# Minibinder variants against a putative NUDIX family hydrolase

Target hydrolase sequence: MSDSRRFPAQPLLGVSILCHRGDRVLLVRRGKQPFLGHWSLPGGLVELGETLRAAAERELLEETGVTAHLEGPVDVVDLIERGADGRIDAHFVLAVYTGPHSAGEPRAGDDADATAFVALDDLDALQTTPGTPARIRRLLGAG

Starting minibinder sequence: GLSPEERANLEALEETRAELRRLREQMDAYLENGESPEGLTKKEIEKMMFPAAQLHWMMNPNQ

All structures and binding outcomes described here were computed, and none has been measured.

## Step 1: L31F

The L31F variant was predicted to leave the binder about as able to bind as the starting design, which remained the reference. Binder Leu31, in helix 1, had lain against target Phe7, Pro8 and Ala9, sharing a backbone hydrogen bond with Phe7. Phenylalanine kept only the packing against Phe7. Binder Met27 and Met49 also reached that ring, perhaps offsetting the loss.

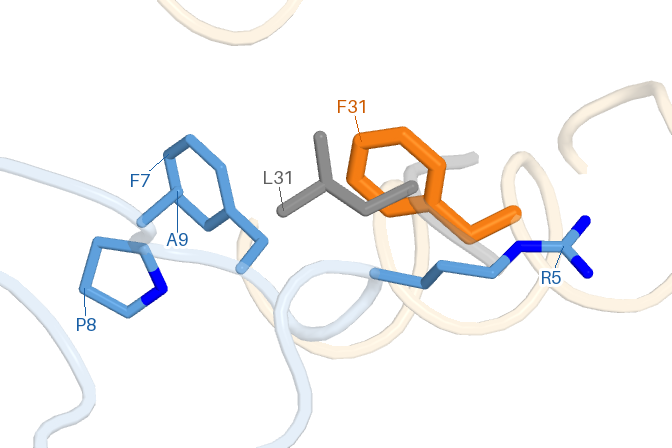
L31F, with the old side chain gray, the new one orange, and target Arg5, Phe7, Pro8 and Ala9 blue. Throughout, dashed lines are the polar contacts of just the one model drawn; the text follows the consensus of the predictions, so the two can differ.

## Step 2: A53R

The A53R mutant was expected to bind far less avidly than the reference and was dropped. Binder Ala53, in helix 2, had rested its methyl group on target Phe92. With arginine, the complex could not be modelled reliably. A long, positively charged side chain probably fitted poorly against this aromatic surface.

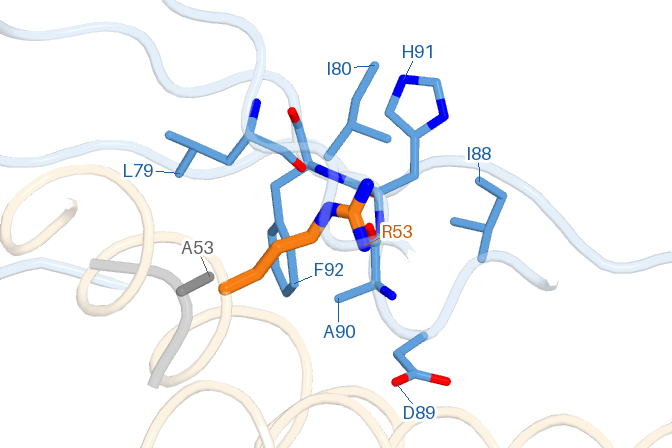
A53R laid onto the earlier design's pose, with target Leu79, Ala90 and Phe92.

## Step 3: E46Q

E46Q had essentially no effect on predicted binding, so the reference stood. Glutamate and glutamine at this helix 2 position both touched target Leu12, suggesting that the charge mattered little. Binder Arg24, Met27 and Met49 gained contact with target Phe7, while binder Leu31 lost target Ala9.

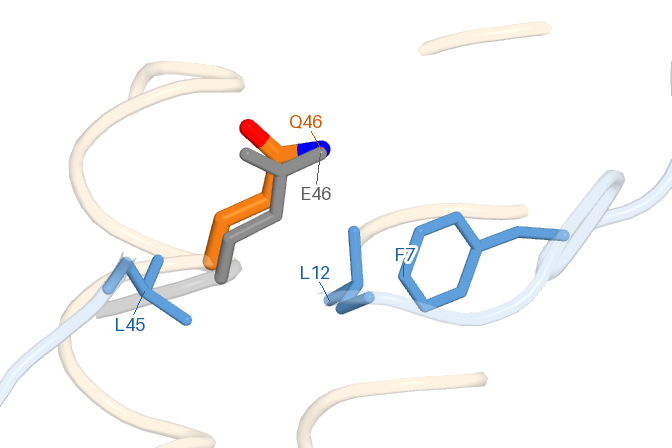
E46Q with target Phe7, Leu12 and Leu45.

## Step 4: M59I

The M59I variant was predicted to bind about as well as the reference and was not kept. Binder Met59, at the end of helix 2, had leaned on target Pro130, whereas isoleucine met the neighboring Gly131. One nonpolar loop contact seemingly stood in for another, although binder Arg24 also lost its salt bridge to target Asp85.

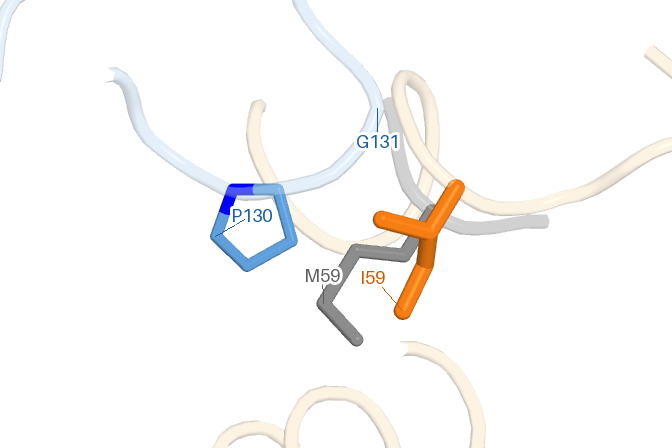
M59I with target Pro130 and Gly131.

## Step 5: R17K

The R17K mutant was expected to bind much like the reference, which stayed in place. Binder Arg17, in helix 1, had lain along target Glu81 and formed a salt bridge with it. Lysine preserved the contact without the bridge, implying that this ion pair contributed little.

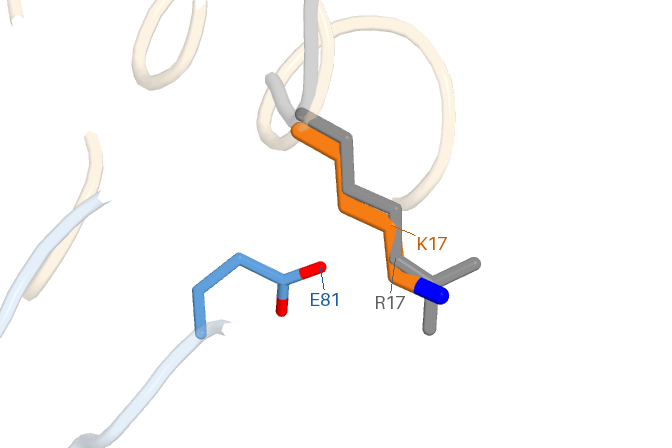
R17K with target Glu81.

## Step 6: F50Q

F50Q was strongly unfavorable for predicted binding and was rejected. Binder Phe50, in helix 2, had nestled among target Gly14, Gly43, Gly44, Leu45, Phe92 and Leu94. Glycines leave backbone exposed for a flat ring to cover, and the other residues offer hydrophobic walls. Polar glutamine presumably could not fill that role, though the variant gave no trustworthy placement to inspect.

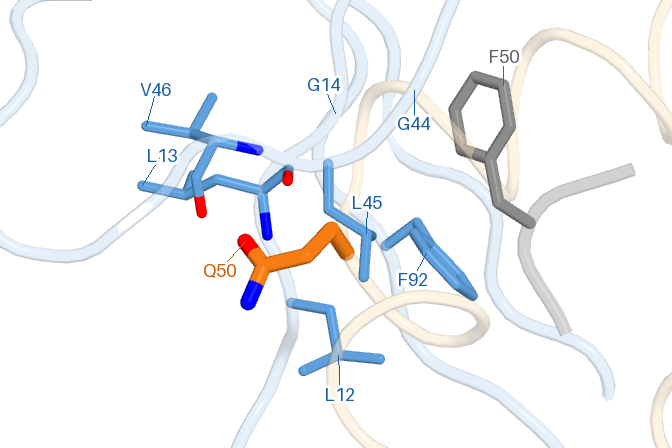
F50Q laid onto the earlier design's pose, with target Gly14, Gly44, Leu45 and Phe92.

## Step 7: L31V, F50T and W57Q

Together, L31V, F50T and W57Q were predicted to leave the binder far less able to bind, and none was retained. Binder Trp57, in helix 2, had filled a site lined by target Val77, Leu79, Leu94, Val96 and Arg135. No dependable bound structure emerged. Removing both aromatic rings from their hydrophobic sites was the likely cause, but the effects of the three changes could not be separated.

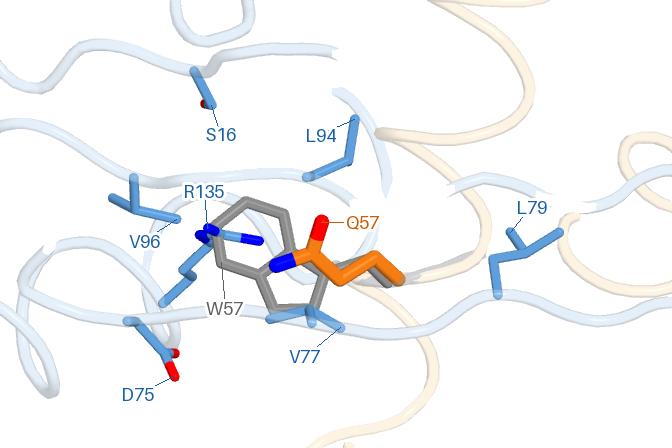
W57Q with target Val77, Leu79, Leu94, Val96 and Arg135.

## Step 8: L31M, W57I and M58K

The mutant with L31M, W57I and M58K was expected to bind less avidly than the reference and was set aside. Binder Met31 only grazed target Arg5, and binder Ile57 scarcely reached target Val77, Leu79 and Arg135. Binder Lys58 kept methionine's contacts with target Gly131 and Arg135 but lost Leu41 and Thr132. An underfilled tryptophan site was a plausible cause, though not an isolated one.

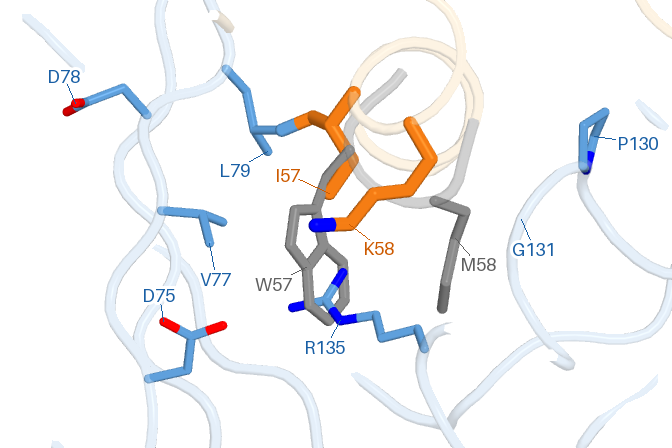
W57I and M58K with target Val77, Leu79, Gly131 and Arg135.

## Step 9: M59A

M59A was favorable for predicted binding and became the new reference. Where methionine had pressed against target Pro130, alanine only brushed Thr129 and Pro130. Meanwhile binder Phe50 gained contact with target Val15, and binder His56 settled against target Leu79 and Glu81. The smaller side chain may have let helix 2 seat better, a relief that the bulkier isoleucine had not offered.

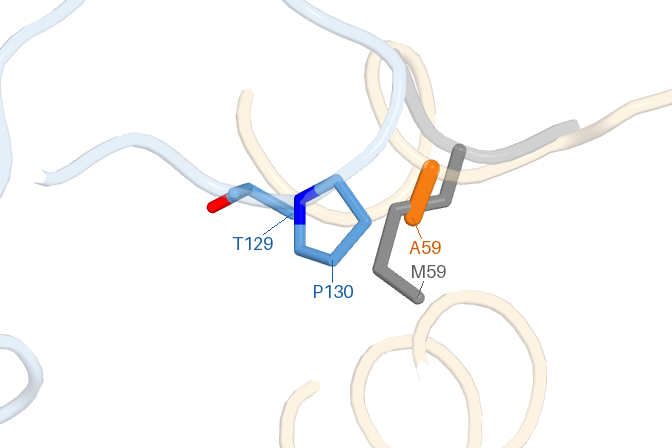
M59A with target Thr129 and Pro130.

## Step 10: W57Y

The W57Y variant was predicted to leave the binder less able to bind, so tryptophan stayed. Tyrosine retained the contacts with target Val77, Leu94, Val96 and Arg135 and added a hydrogen bond to Asp75, while binder His56 lost its packing against target Glu81. These contacts did not clearly explain the decline. Possibly the broader indole filled the site better than a phenol, whose hydroxyl is costly to bury.

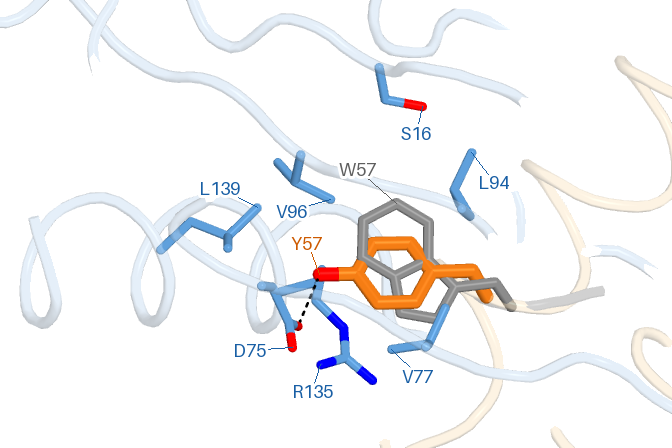
W57Y with target Asp75, Val77, Leu94, Val96 and Arg135.

## Step 11: P51D

The P51D mutant was expected to bind more avidly than the reference, and the change was carried forward with M59A. Binder Pro51 had sat against target Arg30, which aspartate touched only lightly. The gain may have come from placing a negative charge near that arginine, or from removing a proline that interrupted the backbone hydrogen bonding of helix 2.

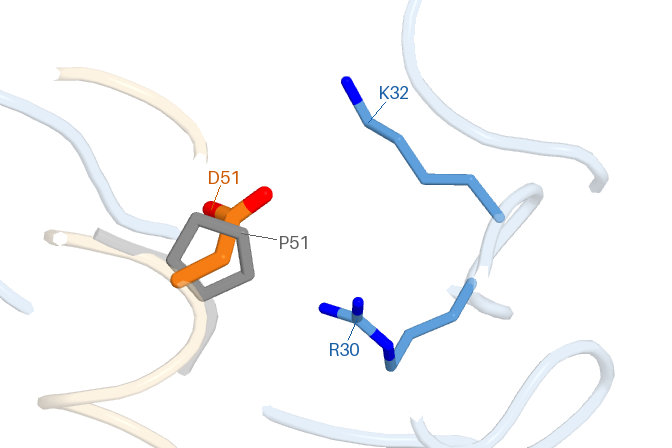
P51D with target Arg30 and Lys32.

## Step 12: D28E

D28E made no appreciable difference to predicted binding and was not adopted. Both acids at this helix 1 position formed a salt bridge with target Arg87. The longer glutamate also hydrogen bonded to the backbone of target Phe7, but binder Arg24 lost its packing against target Arg87, so the shifts may have cancelled.

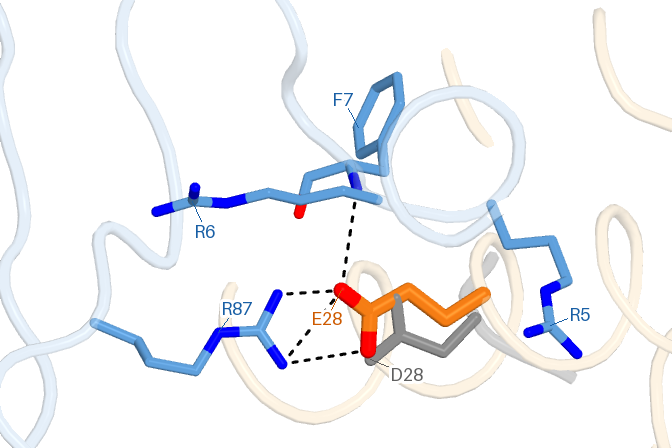
D28E with target Arg5, Phe7 and Arg87.

## Step 13: E15I, E46V and Q54H

The variant with E15I, E46V and Q54H was predicted to be better able to bind, and all three changes entered the reference. In helix 1, binder Ile15 covered target Pro34 as well as Phe35, a nonpolar patch chemically better matched to isoleucine than to glutamate. Binder Val46 kept the existing contact with target Phe7.

In helix 2, binder Gln54 had hydrogen bonded to target Ser16 and the backbone of Leu41. Histidine kept the Ser16 bond, gave up the other, and laid its ring against target Ser16 and Leu94. No single change could be credited.

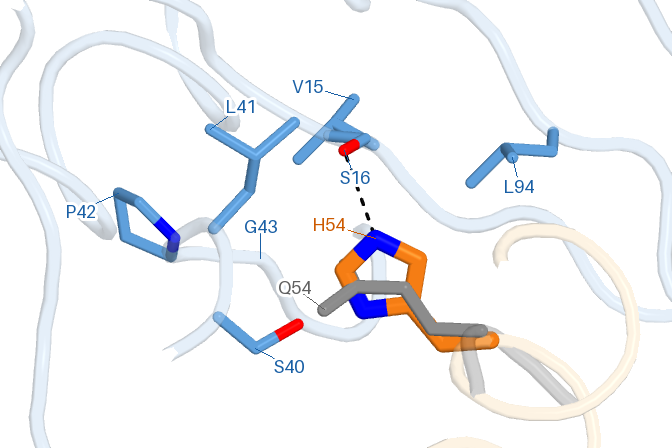
Q54H with target Ser16, Leu41 and Leu94.

## Step 14: N9S, M27L and L55K

The mutant with N9S, M27L and L55K was expected to bind far less avidly than the reference and was discarded. In helix 1, binder Ser9 touched target Pro130 but lacked asparagine's hydrogen bond to the Gly131 backbone, while binder Leu27 stayed on target Phe7. Binder Leu55, in helix 2, had lain against target Arg30 and Thr129. Lysine instead hydrogen bonded to target Ser40, bringing its positive charge near Arg30. Repulsion was a likely contributor, though L55K was not tested alone.

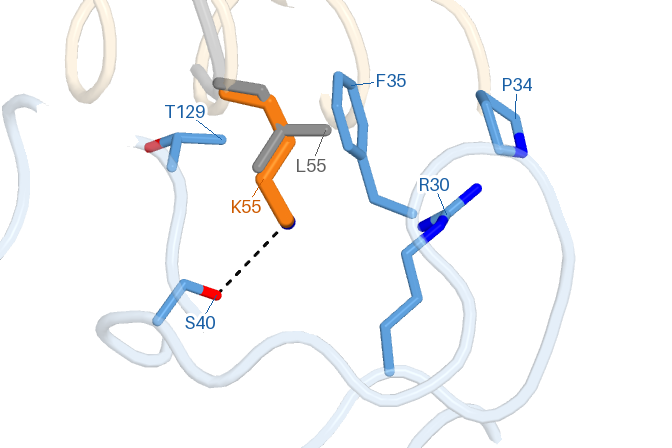
L55K with target Arg30, Ser40 and Thr129.

## Step 15: K47R, A53E and N60D

K47R, A53E and N60D had no net effect on predicted binding, leaving the reference unchanged. Binder Arg47, in helix 2, kept lysine's salt bridge to target Asp111 and added bridges to Glu59 and Glu63 and a hydrogen bond to the Gly43 backbone. Binder Glu53 still touched target Leu79 and Phe92 but sat near the like charge of Glu81. Binder Asp60, in the terminal loop, kept its backbone hydrogen bond to target Arg135. Binder Arg17 and Arg24 lost their salt bridges, possibly offsetting the gains.

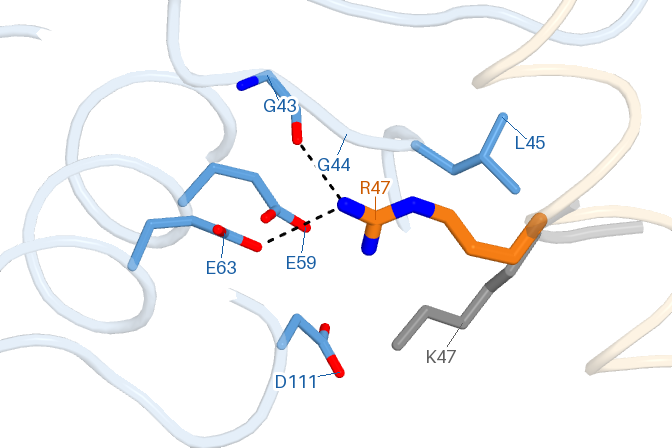
K47R with target Gly43, Glu59, Glu63 and Asp111.

## Step 16: M58G

The M58G variant was predicted to leave the binder about as able to bind, and the reference kept methionine. That helix 2 side chain had contacted target Leu41, Thr132 and Arg135, whereas glycine merely skimmed the surface. Binder Trp57 picked up contact with target Leu41, which may have compensated.

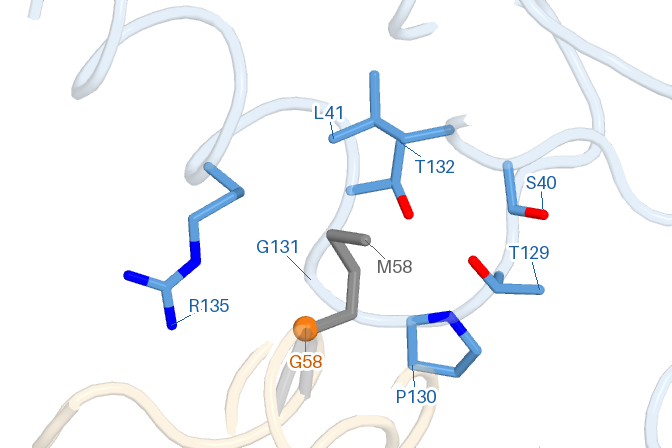
M58G with target Leu41, Gly131, Thr132 and Arg135.

## Step 17: D28L

The D28L mutant was expected to bind much as the reference did and was not taken forward. Leucine traded aspartate's salt bridge with target Arg87 for nonpolar contact with target Phe7. Binder Arg24 lost its bridge to target Asp85 but hydrogen bonded to the target backbone at Phe7 and Ile88. Taken with D28E, this suggested a permissive position.

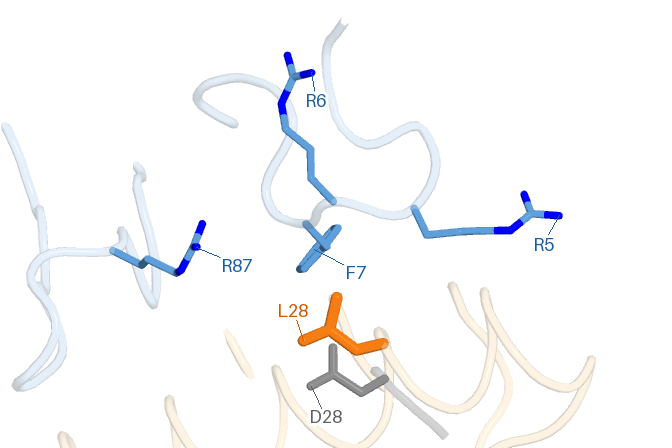
D28L with target Phe7 and Arg87.

## Step 18: N9T, A12Q and H54T

The combination of N9T, A12Q and H54T was unfavorable for predicted binding and was rejected. Binder Thr9 lost the hydrogen bond to target Gly131 and found no stable partner. Binder Gln12, in helix 1, touched target Thr129 and Pro130, where alanine had met Phe35 and Pro130. Binder Thr54 hardly reached target Ser16, Leu79 and Leu94 and lacked histidine's bond to Ser16. The lost hydrogen bonds may have mattered, but the cost could not be assigned to one change.

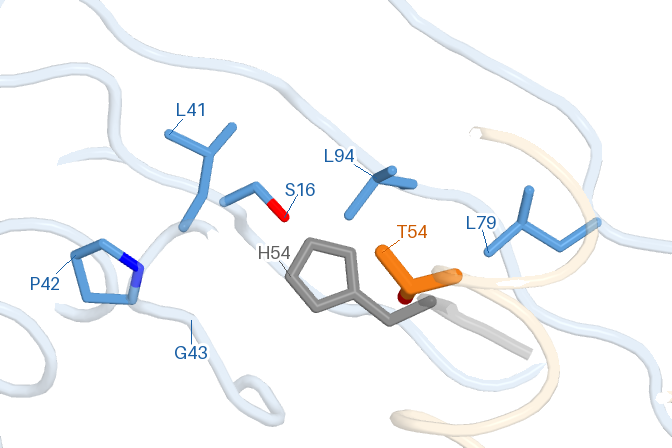
H54T with target Ser16, Leu79 and Leu94.

## The resulting design: E15I, E46V, P51D, Q54H and M59A

The best design overall came from step 13. It was predicted to bind far better than the start, and its interface was modelled with confidence.

Final sequence: GLSPEERANLEALEITRAELRRLREQMDAYLENGESPEGLTKKEIVKMMFDAAHLHWMANPNQ

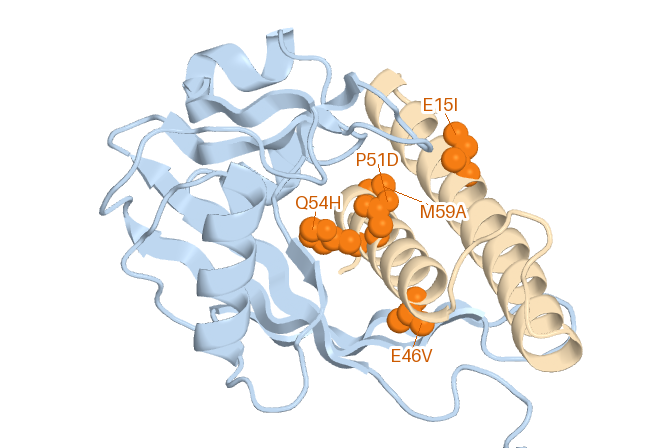
The whole final complex, with the target pale blue, the binder pale orange and the side chains that differ from the start as orange spheres.

## What this target wants from a binder

The predictions favored an interface carried by aromatic residues on binder helix 2. Phe50 suited the glycine-lined site beside target Leu45, Phe92 and Leu94, and Trp57 suited the hydrophobic site around target Val77 and Val96, where even tyrosine fell short. Between them, the best design had a compact Ala53 and a His54 long enough to hydrogen bond to target Ser16.

Around that core, the predictions favored a small alanine at binder position 59 and aspartate over proline at 51, where it formed a salt bridge with target Arg30 in the final model. Nonpolar binder Ile15 and Leu55, and the hydrogen-bonding Asn9, were supported only by combined changes. Binder positions 17, 28, 31, 46 and 58 tolerated the single changes tried.

The predictions argued against smaller or more polar replacements for binder Phe50 and Trp57, against arginine at 53 and, less certainly, against a short side chain at 54 or a positive charge at 55 beside target Arg30. Extra hydrogen bonds and salt bridges did not reliably improve predicted binding.